How does a small helical protein hold on to a surface that mixes greasy side chains with acidic ones? It has to cover the nonpolar parts without crowding them or stranding a charge away from water. That is the problem posed by the Campylobacter type IV secretion system putative lipoprotein VirB7, approached here with a 73-residue minibinder. All structures and binding outcomes below are computed from modelled interfaces, not measured.

Target: MKKIIFGASAALLLAGCGSNVDLVKDGVMEFDKSITVGDAIDNYKACKSVKWSEFTSTDKREVVEARCTLKDEYKSKYDISVEGSIELTIQFNINKDGETFEFRYAGISADGKETPDLGAEALAAIYANDDS

Starting binder: VSIAELRRIARELPPDVRRIAERFIDRLERSGDERQRRLLYTYLMADPAQASNPELLARFAERPGQLLRLLAQ

Folding the sequences together gives this model.
């Protein structure tokens, strides 16, 4: 079976043993084919670190998740009073073809509290590499 | 991304959202701010459901790209 990952800039090789994380990280979003999803998120300057994982959601979707731990400086810069780390979470659905994906969710959490879905705004900031 | 392309995309939005987008595009045309043009383009293309929400677009247009300031609220 032919495996197709988005456009000319997407990797054409199959992800190893069902690694959906690699599929997403090596892929591109239609609105910016100049950078892979992995490079855009991993290099987001607000992130101290990024952890990638995958899971099956309660709504039976295969999901790829990046969890970005924000740099500590943002707590004082924005007068954020939280005890633990602040995390920006970005999720993608793997489509049923197993070879393409789409954006699912982005949000910010701290101390067990989460923002509503910030999807479009979060992606805009990430792809502009904007931490202001 | 050109102003003309942003206007073309905006025409496909529901009327309330479209009016907010067009005001933002008018501001971008006057300022020549290419970074904010890219921010708006990504916003409109990343999540069609959110692109159709006027309150979210108005908030975004007030402080484009300033995601982390939402934490101060």
């Amino acid at each position: 079976m032919k495996k197709i990952i988005f456009g000319a800039s997407a990797a054409l090789l199959l992800a190893g043993c069902g690694s959906n994380v690699d599929l997403v990280k090596d892929g591109v979003m239609e609105f910016d084919k100049s950078i892979t999803v992995g490079d855009a998120i991993d290099n987001y300057k607000a992130c101290k670190s990024v952890k990638w994982s995958e899971f099956t959601s309660t709504d039976k979707r295969e999901v790829v998740e990046a969890r970005c731990t924000l740099k500590d400086e943002y707590k004082s810069k924005y007068d954020i009073s939280v005890e633990g780390s602040i995390e920006l979470t970005i999720q993608f659905n793997i489509n049923k073809d197993g070879e393409t994906f789409e954006f699912r969710y982005a949000g910010i959490s701290a101390d067990g509290k989460e923002t509503p879905d910030l999807g479009a705004e979060a992606l805009a900031a990430i792809y502009a590499n904007d931490d202001s | 991304v050109s102003i003309a392309e942003l206007r073309r995309i905006a025409r496909e939005l529901p009327p309330d959202v479209r009016r907010i987008a067009e005001r933002f595009i008018d501001r971008l045309e006057r300022s020549g701010d290419e970074r904010q043009r890219r921010l708006l383009y990504t916003y409109l293309m990343a999540d069609p459901a959110q692109a159709s929400n006027p309150e979210l677009l108005a908030r975004f247009a007030e402080r484009p790209g300033q995601l982390l300031r939402l934490l101060a609220q």

The binder's third helix lies against target Phe31 and an alanine-rich helix running from Ala120 to Ala128. Its sixth helix meets a nonpolar patch around target Tyr78, Ile86, Leu88 and Ile108. Each candidate is built from, and compared with, the incumbent, the best design so far.

## Candidate 1: positions 47 and 57

Binding with aspartate 47 to arginine and leucine 57 to phenylalanine is predicted to improve. In its binder loop, Asp47 sits near target Asp117, like charge against like. Arg47 forms a salt bridge there instead, hydrogen-bonds to the backbone of target Arg104 and keeps contact with Phe103. Position 57 has no steady target contact either way, so the charge reversal is the likelier cause, though the swaps are not separated. Both carry forward.

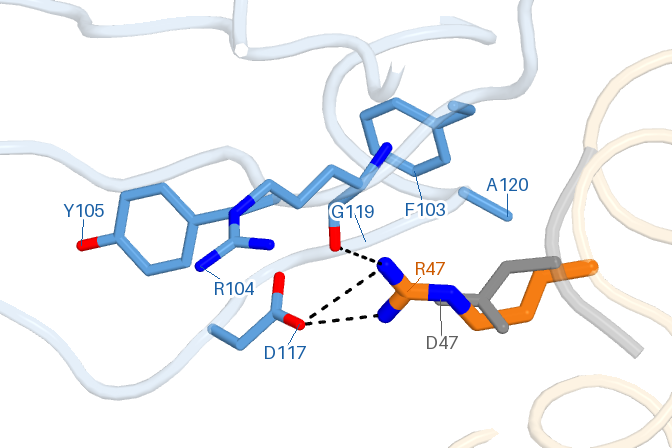
Aspartate 47 to arginine near target Phe103, Arg104 and Asp117, with the old side chain gray, the new one orange and target residues blue. Each close-up shows one of several predicted models, with close polar atoms joined by dashes; some don't hold up in repeat predictions, and the text doesn't count them.

## Candidate 2: position 47

When you put arginine 47 to glycine into the binder, predicted affinity falls sharply. Glycine only grazes target Ala120, and the salt bridge, backbone hydrogen bond and Phe103 contact all vanish. This lone swap suggests that arginine does more than remove a repulsion.

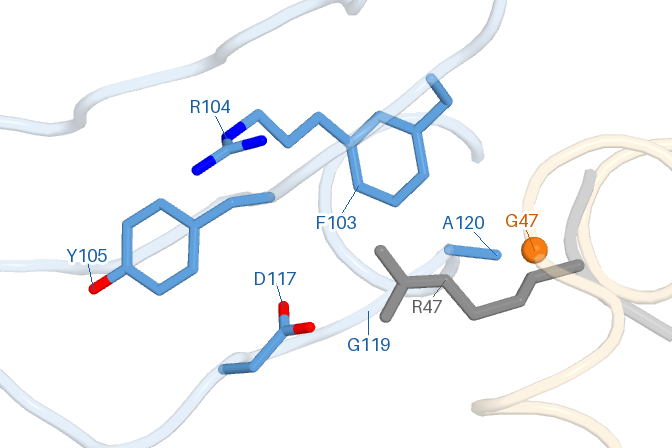
Arginine 47 to glycine, with target Phe103, Arg104, Asp117 and Ala120.

## Candidate 3: positions 43 and 46

Predicted binding strength for the variant with tyrosine 43 to tryptophan and alanine 46 to lysine seems far lower than for the incumbent. In the incumbent's third helix, Tyr43 rests on target Ala120 and Glu121, and Ala46 fits against Phe31 and Ala120. The variant cannot be placed reliably, so its contacts are unknown. Either larger side chain might crowd this close approach.

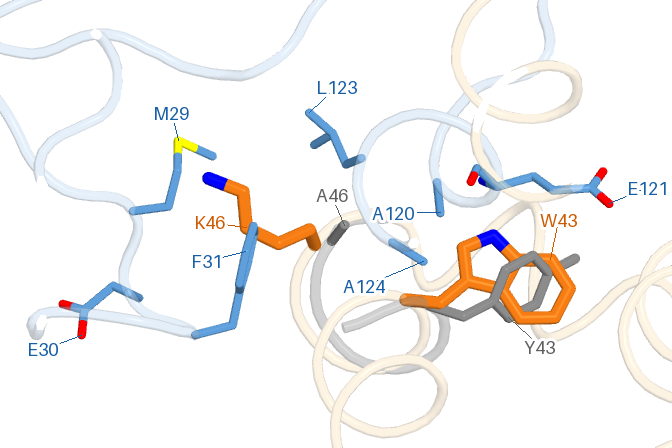
Tyrosine 43 to tryptophan and alanine 46 to lysine, laid onto the earlier pose beside target Phe31, Ala120 and Glu121.

## Candidate 4: position 39

The modelled interaction between the target and the leucine 39 to alanine variant benefits. Leu39, in the third helix, touches target Ala124 and Ala128; alanine reaches only Ala124. Lost contact does not explain a gain, but a smaller side chain may let the helices settle together more comfortably. Ala39 joins the incumbent.

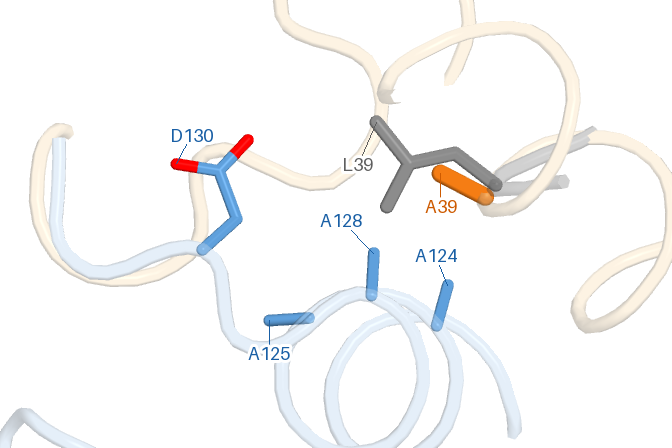
Leucine 39 to alanine, facing target Ala124 and Ala128.

## Candidate 5: positions 39 and 60

Once alanine 39 to tyrosine and phenylalanine 60 to histidine are adopted, the binder is expected to hold the target much more loosely. Tyr39 touches target Ala125 as well as Ala124. In the fifth helix, His60 keeps phenylalanine's contact with target Glu121 and adds a hydrogen bond to it. These additions do not explain the loss. Bulk at 39 is a plausible culprit, but histidine may share the blame, and Ala39 and Phe60 both stay.

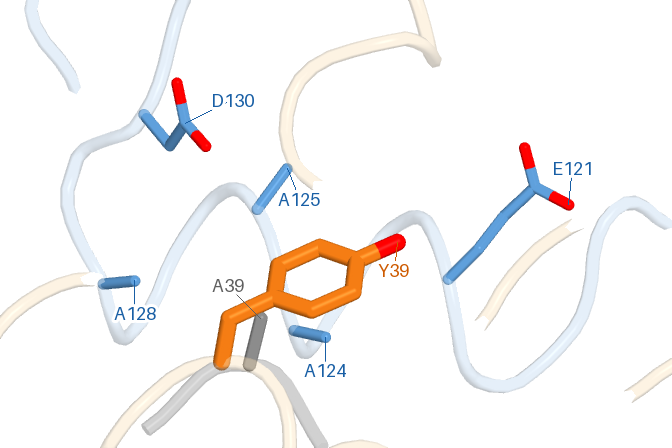
Alanine 39 to tyrosine, with target Ala124, Ala125 and Ala128.

## Candidate 6: positions 43 and 66

Computed binding with tyrosine 43 to phenylalanine and glutamine 66 to isoleucine worsens greatly. Phe43 still meets target Ala120 and Glu121, and Ile66, in a loop, still meets Ser132. Elsewhere, binder Phe60 and Leu67 lose touch with Glu121. Both swaps strip a polar group from beside polar target residues, which may be costly, but the contacts do not single out either.

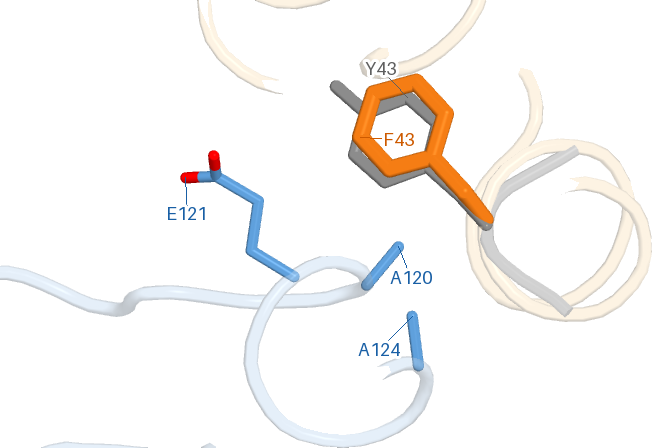
Tyrosine 43 to phenylalanine beside target Ala120 and Glu121.

## Candidate 7: positions 60 and 65

When you put phenylalanine 60 to tyrosine and glycine 65 to serine into the binder, predicted affinity roughly holds. Tyr60 leans on target Glu121 as phenylalanine does, and Ser65 turns the loop's glancing approach to target Asp130 into a firmer contact. These modest polar additions appear tolerated together, but with no clear gain the incumbent stays.

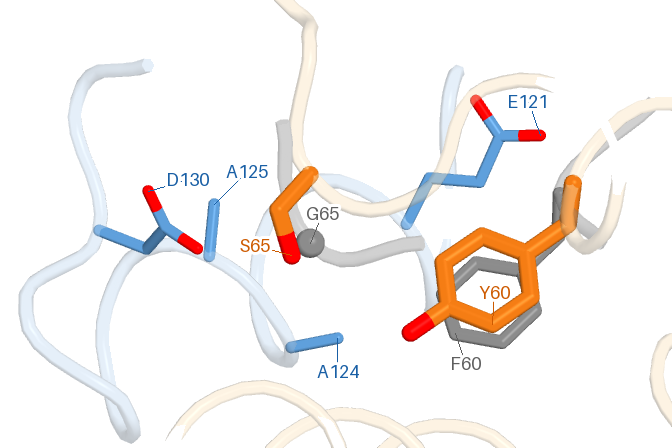
Phenylalanine 60 to tyrosine and glycine 65 to serine, with target Glu121 and Asp130.

## Candidate 8: positions 41 and 47

For the variant with tyrosine 41 to phenylalanine and arginine 47 to tyrosine, modelled binding strength seems far below the incumbent's. Phe41 preserves the third helix's contact with target Phe31. Tyr47 lies against target Phe103, Gly119 and Ala120, but gives up the Asp117 salt bridge and the bond to Arg104. Aromatic bulk probably cannot replace those polar interactions, although the swap at 41 may contribute.

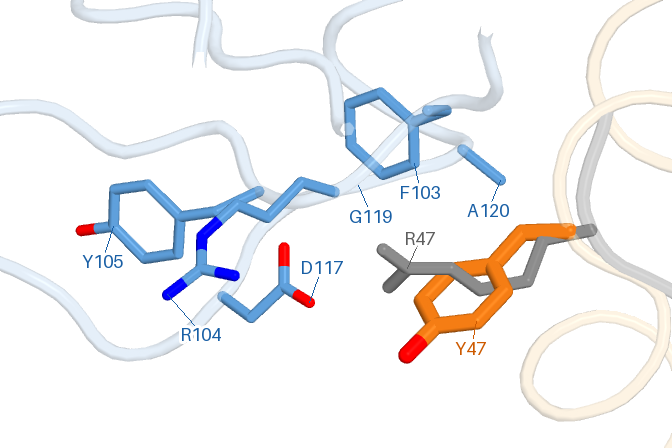
Arginine 47 to tyrosine among target Phe103, Asp117, Gly119 and Ala120.

## Candidate 9: positions 43 and 47

The predicted interaction between the target and the variant with tyrosine 43 to phenylalanine and arginine 47 to asparagine suffers badly. Phe43 again keeps tyrosine's neighbours. Asn47, short and neutral, touches only target Ala120, abandoning Phe103, Arg104 and Asp117. Losing arginine could account for the result, so the cost of Phe43 remains uncertain.

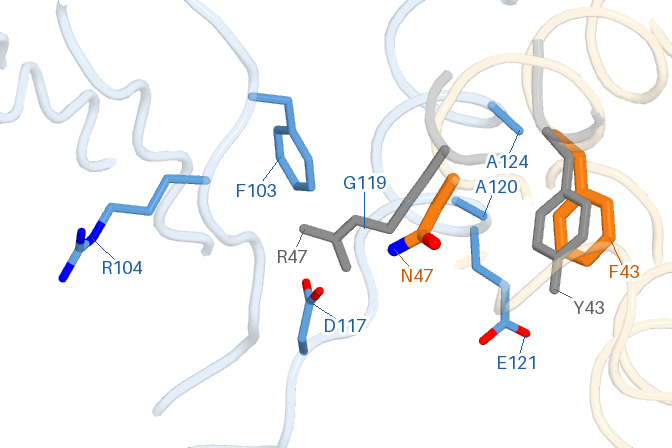
Arginine 47 to asparagine and tyrosine 43 to phenylalanine, with target Asp117, Ala120 and Glu121.

## Candidate 10: positions 50 and 70

Once glutamine 50 to arginine and leucine 70 to phenylalanine are adopted, the binder is predicted to grip far more loosely. Gln50, in the fourth helix, hydrogen-bonds to the backbone of target Leu118 and Ala120, whereas Arg50 finds no lasting partner. In the sixth helix, Phe70 keeps leucine's contact with target Leu118 and adds Glu121. The lost hydrogen bonds are the likelier cause: an amide can both donate and accept them, while arginine's longer side chain only donates.

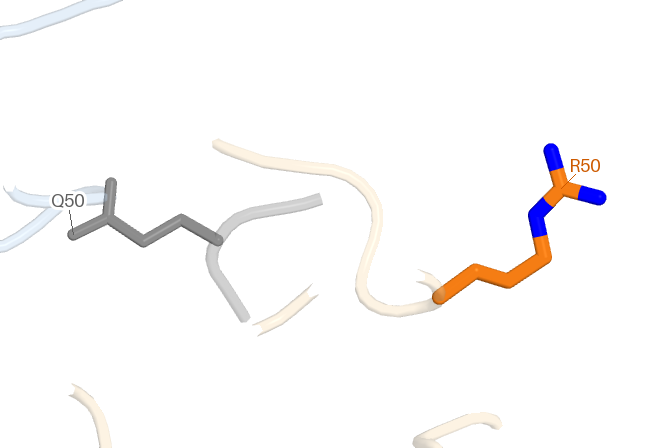
Glutamine 50 to arginine, with the old binder laid onto the new pose and no target residue near enough to draw.

## Candidate 11: positions 12 and 68

Binding with glutamate 12 to glutamine and leucine 68 to tryptophan improves in the prediction. Position 12, in the first helix, has no steady target contact before or after. Binder Leu68, in the sixth helix, touches target Leu70, Tyr74, Tyr78 and Asp131. Trp68 keeps Leu70 and Tyr78, extends to target Ala46, Cys68, Ile86, Leu88 and Ile108, and hydrogen-bonds to target Tyr44. The indole seems to fill a pocket that leucine only partly occupies, which probably explains the gain, though it is not tested alone. Both swaps carry forward.

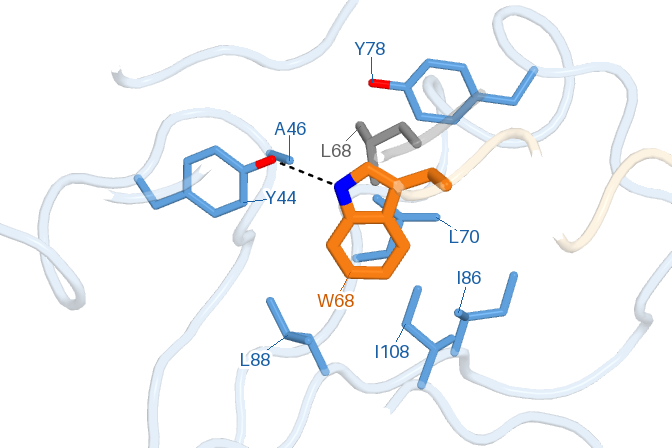
Leucine 68 to tryptophan among target Tyr44, Tyr78, Ile86, Leu88 and Ile108.

## Candidate 12: positions 45 and 60

When you put methionine 45 to lysine and phenylalanine 60 to tyrosine into the binder, expected affinity drops steeply. The incumbent's Met45 lies against target Phe31, and its Phe60 now against Ala124; the variant has no dependable pose. Since Tyr60 is tolerated in candidate 7, suspicion falls on the lysine, which brings a charge to a nonpolar contact.

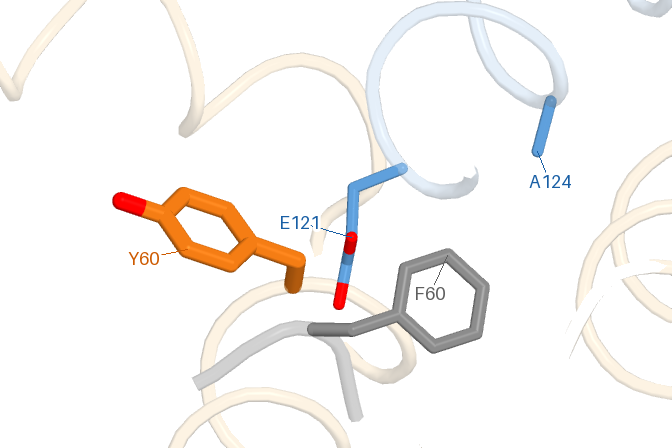
Phenylalanine 60 to tyrosine near target Glu121 and Ala124.

## Candidate 13: positions 50 and 64

Computed binding strength for the variant with glutamine 50 to tryptophan and proline 64 to serine seems much lower than for the incumbent. Gln50 bonds to the target backbone, while Pro64 merely brushes target Asp130 and Ser132. No trustworthy pose emerges for the variant. Tryptophan is unlikely to reproduce glutamine's hydrogen bonds, and removing proline may also loosen the binder's loop.

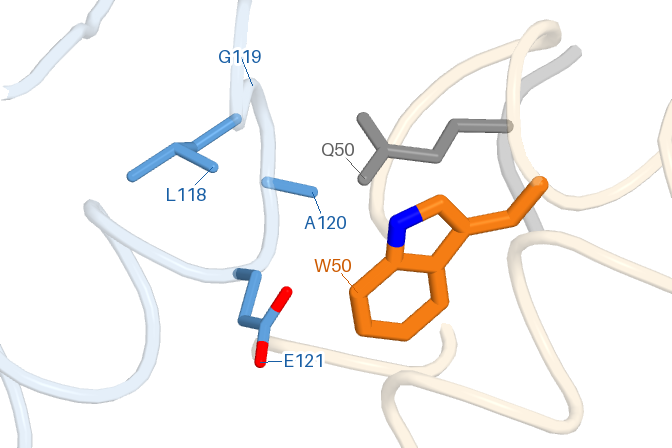
Glutamine 50 to tryptophan, laid onto the earlier pose beside target Leu118, Gly119 and Ala120.

## Candidate 14: positions 46 and 65

The modelled interaction between the target and the variant with alanine 46 to glutamate and glycine 65 to aspartate suffers severely. Binder Ala46 nestles against target Phe31 and Ala120, and Gly65 now shares a backbone hydrogen bond with target Ser132. The variant's placement is too uncertain to read. Glutamate may bury a charge in a tight spot, and aspartate may repel target Asp130.

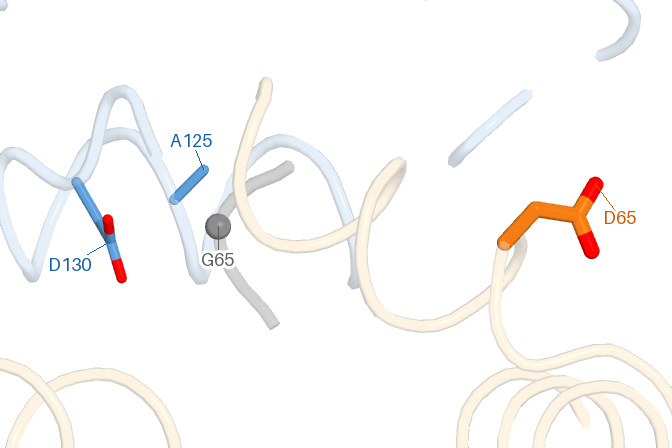
Glycine 65 to aspartate, laid onto the earlier pose near target Ala125 and Asp130.

## Candidate 15: positions 64 and 68

Once proline 64 to glutamine and tryptophan 68 to methionine are adopted, the binder is expected to bind more loosely. Gln64, like proline, hardly meets the target. Met68 returns to leucine-like contacts, losing the hydrogen bond to target Tyr44 and the reach to Ile86, Leu88 and Ile108. This supports the inference that the pocket prefers a large ring, though the loop swap may also matter.

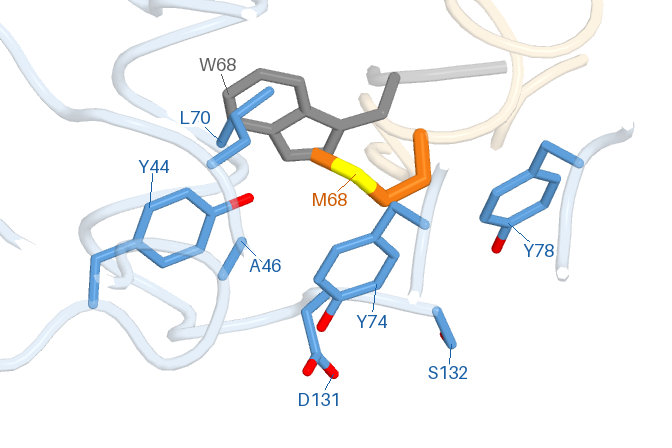
Tryptophan 68 to methionine, with target Tyr44, Leu70, Tyr74 and Tyr78.

## Candidate 16: positions 47 and 71

Predicted binding with arginine 47 to alanine and leucine 71 to lysine worsens markedly. Ala47 retains only target Phe103. In the sixth helix, Leu71 sits against target Ile80, Ile86 and Ile108, whereas Lys71 leaves this greasy cluster and just skims Asp79. The binder also shifts position, and either loss could be responsible.

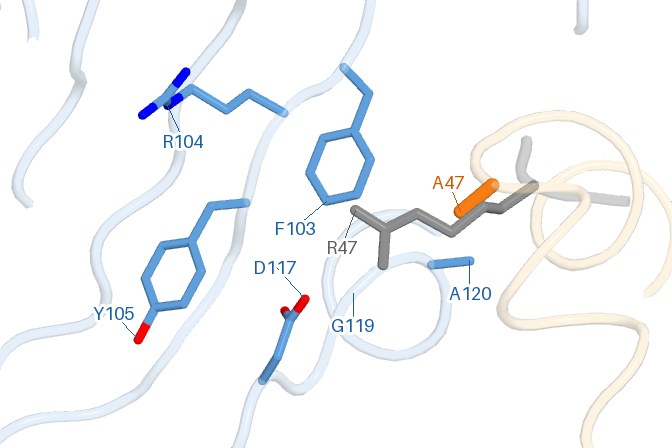
Arginine 47 to alanine, with target Phe103, Arg104 and Asp117.

## Candidate 17: position 47

When you put arginine 47 to serine into the binder, computed affinity falls a long way. Serine makes only faint contact with target Ala120, and binder Gln50 loses its hydrogen bond to Leu118. A small hydroxyl apparently cannot substitute for arginine's reach and charge.

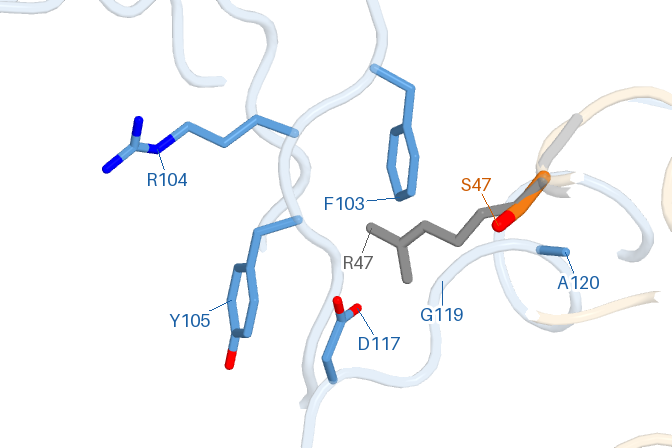
Arginine 47 to serine, with target Phe103, Arg104, Asp117 and Ala120.

## What the predictions favor

The best design is candidate 11, which carries Gln12, Ala39, Arg47, Phe57 and Trp68. It has a confidently modelled interface and is predicted to bind far better than the starting design.

Its sequence: VSIAELRRIARQLPPDVRRIAERFIDRLERSGDERQRRALYTYLMARPAQASNPELFARFAERPGQLWRLLAQ

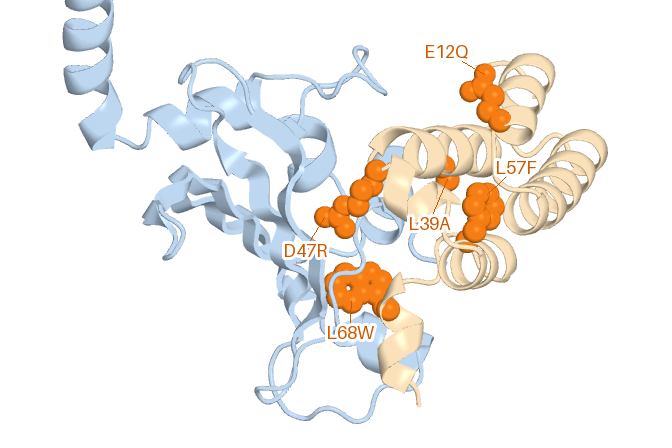
The whole final complex, with the target pale blue, the binder pale orange and side chains that differ from the start as orange spheres.

The predictions favor a long, positive side chain at binder position 47, where arginine pairs with target Asp117 and reaches the Arg104 backbone. They favor a small one at 39, facing target Ala124. Single swaps support both preferences.

Paired swaps give less certain support for tryptophan at 68 in the pocket by target Tyr44, leucine at 71 against the target's isoleucines, and glutamine at 50 along the backbone of target Leu118 and Ala120. They also favor keeping binder Tyr43 against the target helix, and Met45 and a compact Ala46 against target Phe31.

The changes to avoid appear to be small or neutral replacements for Arg47, bulk at 39 or 50, and charges at the nonpolar contacts made by binder positions 45, 46 and 71. On this target, extra contacts alone do not guarantee stronger predicted binding.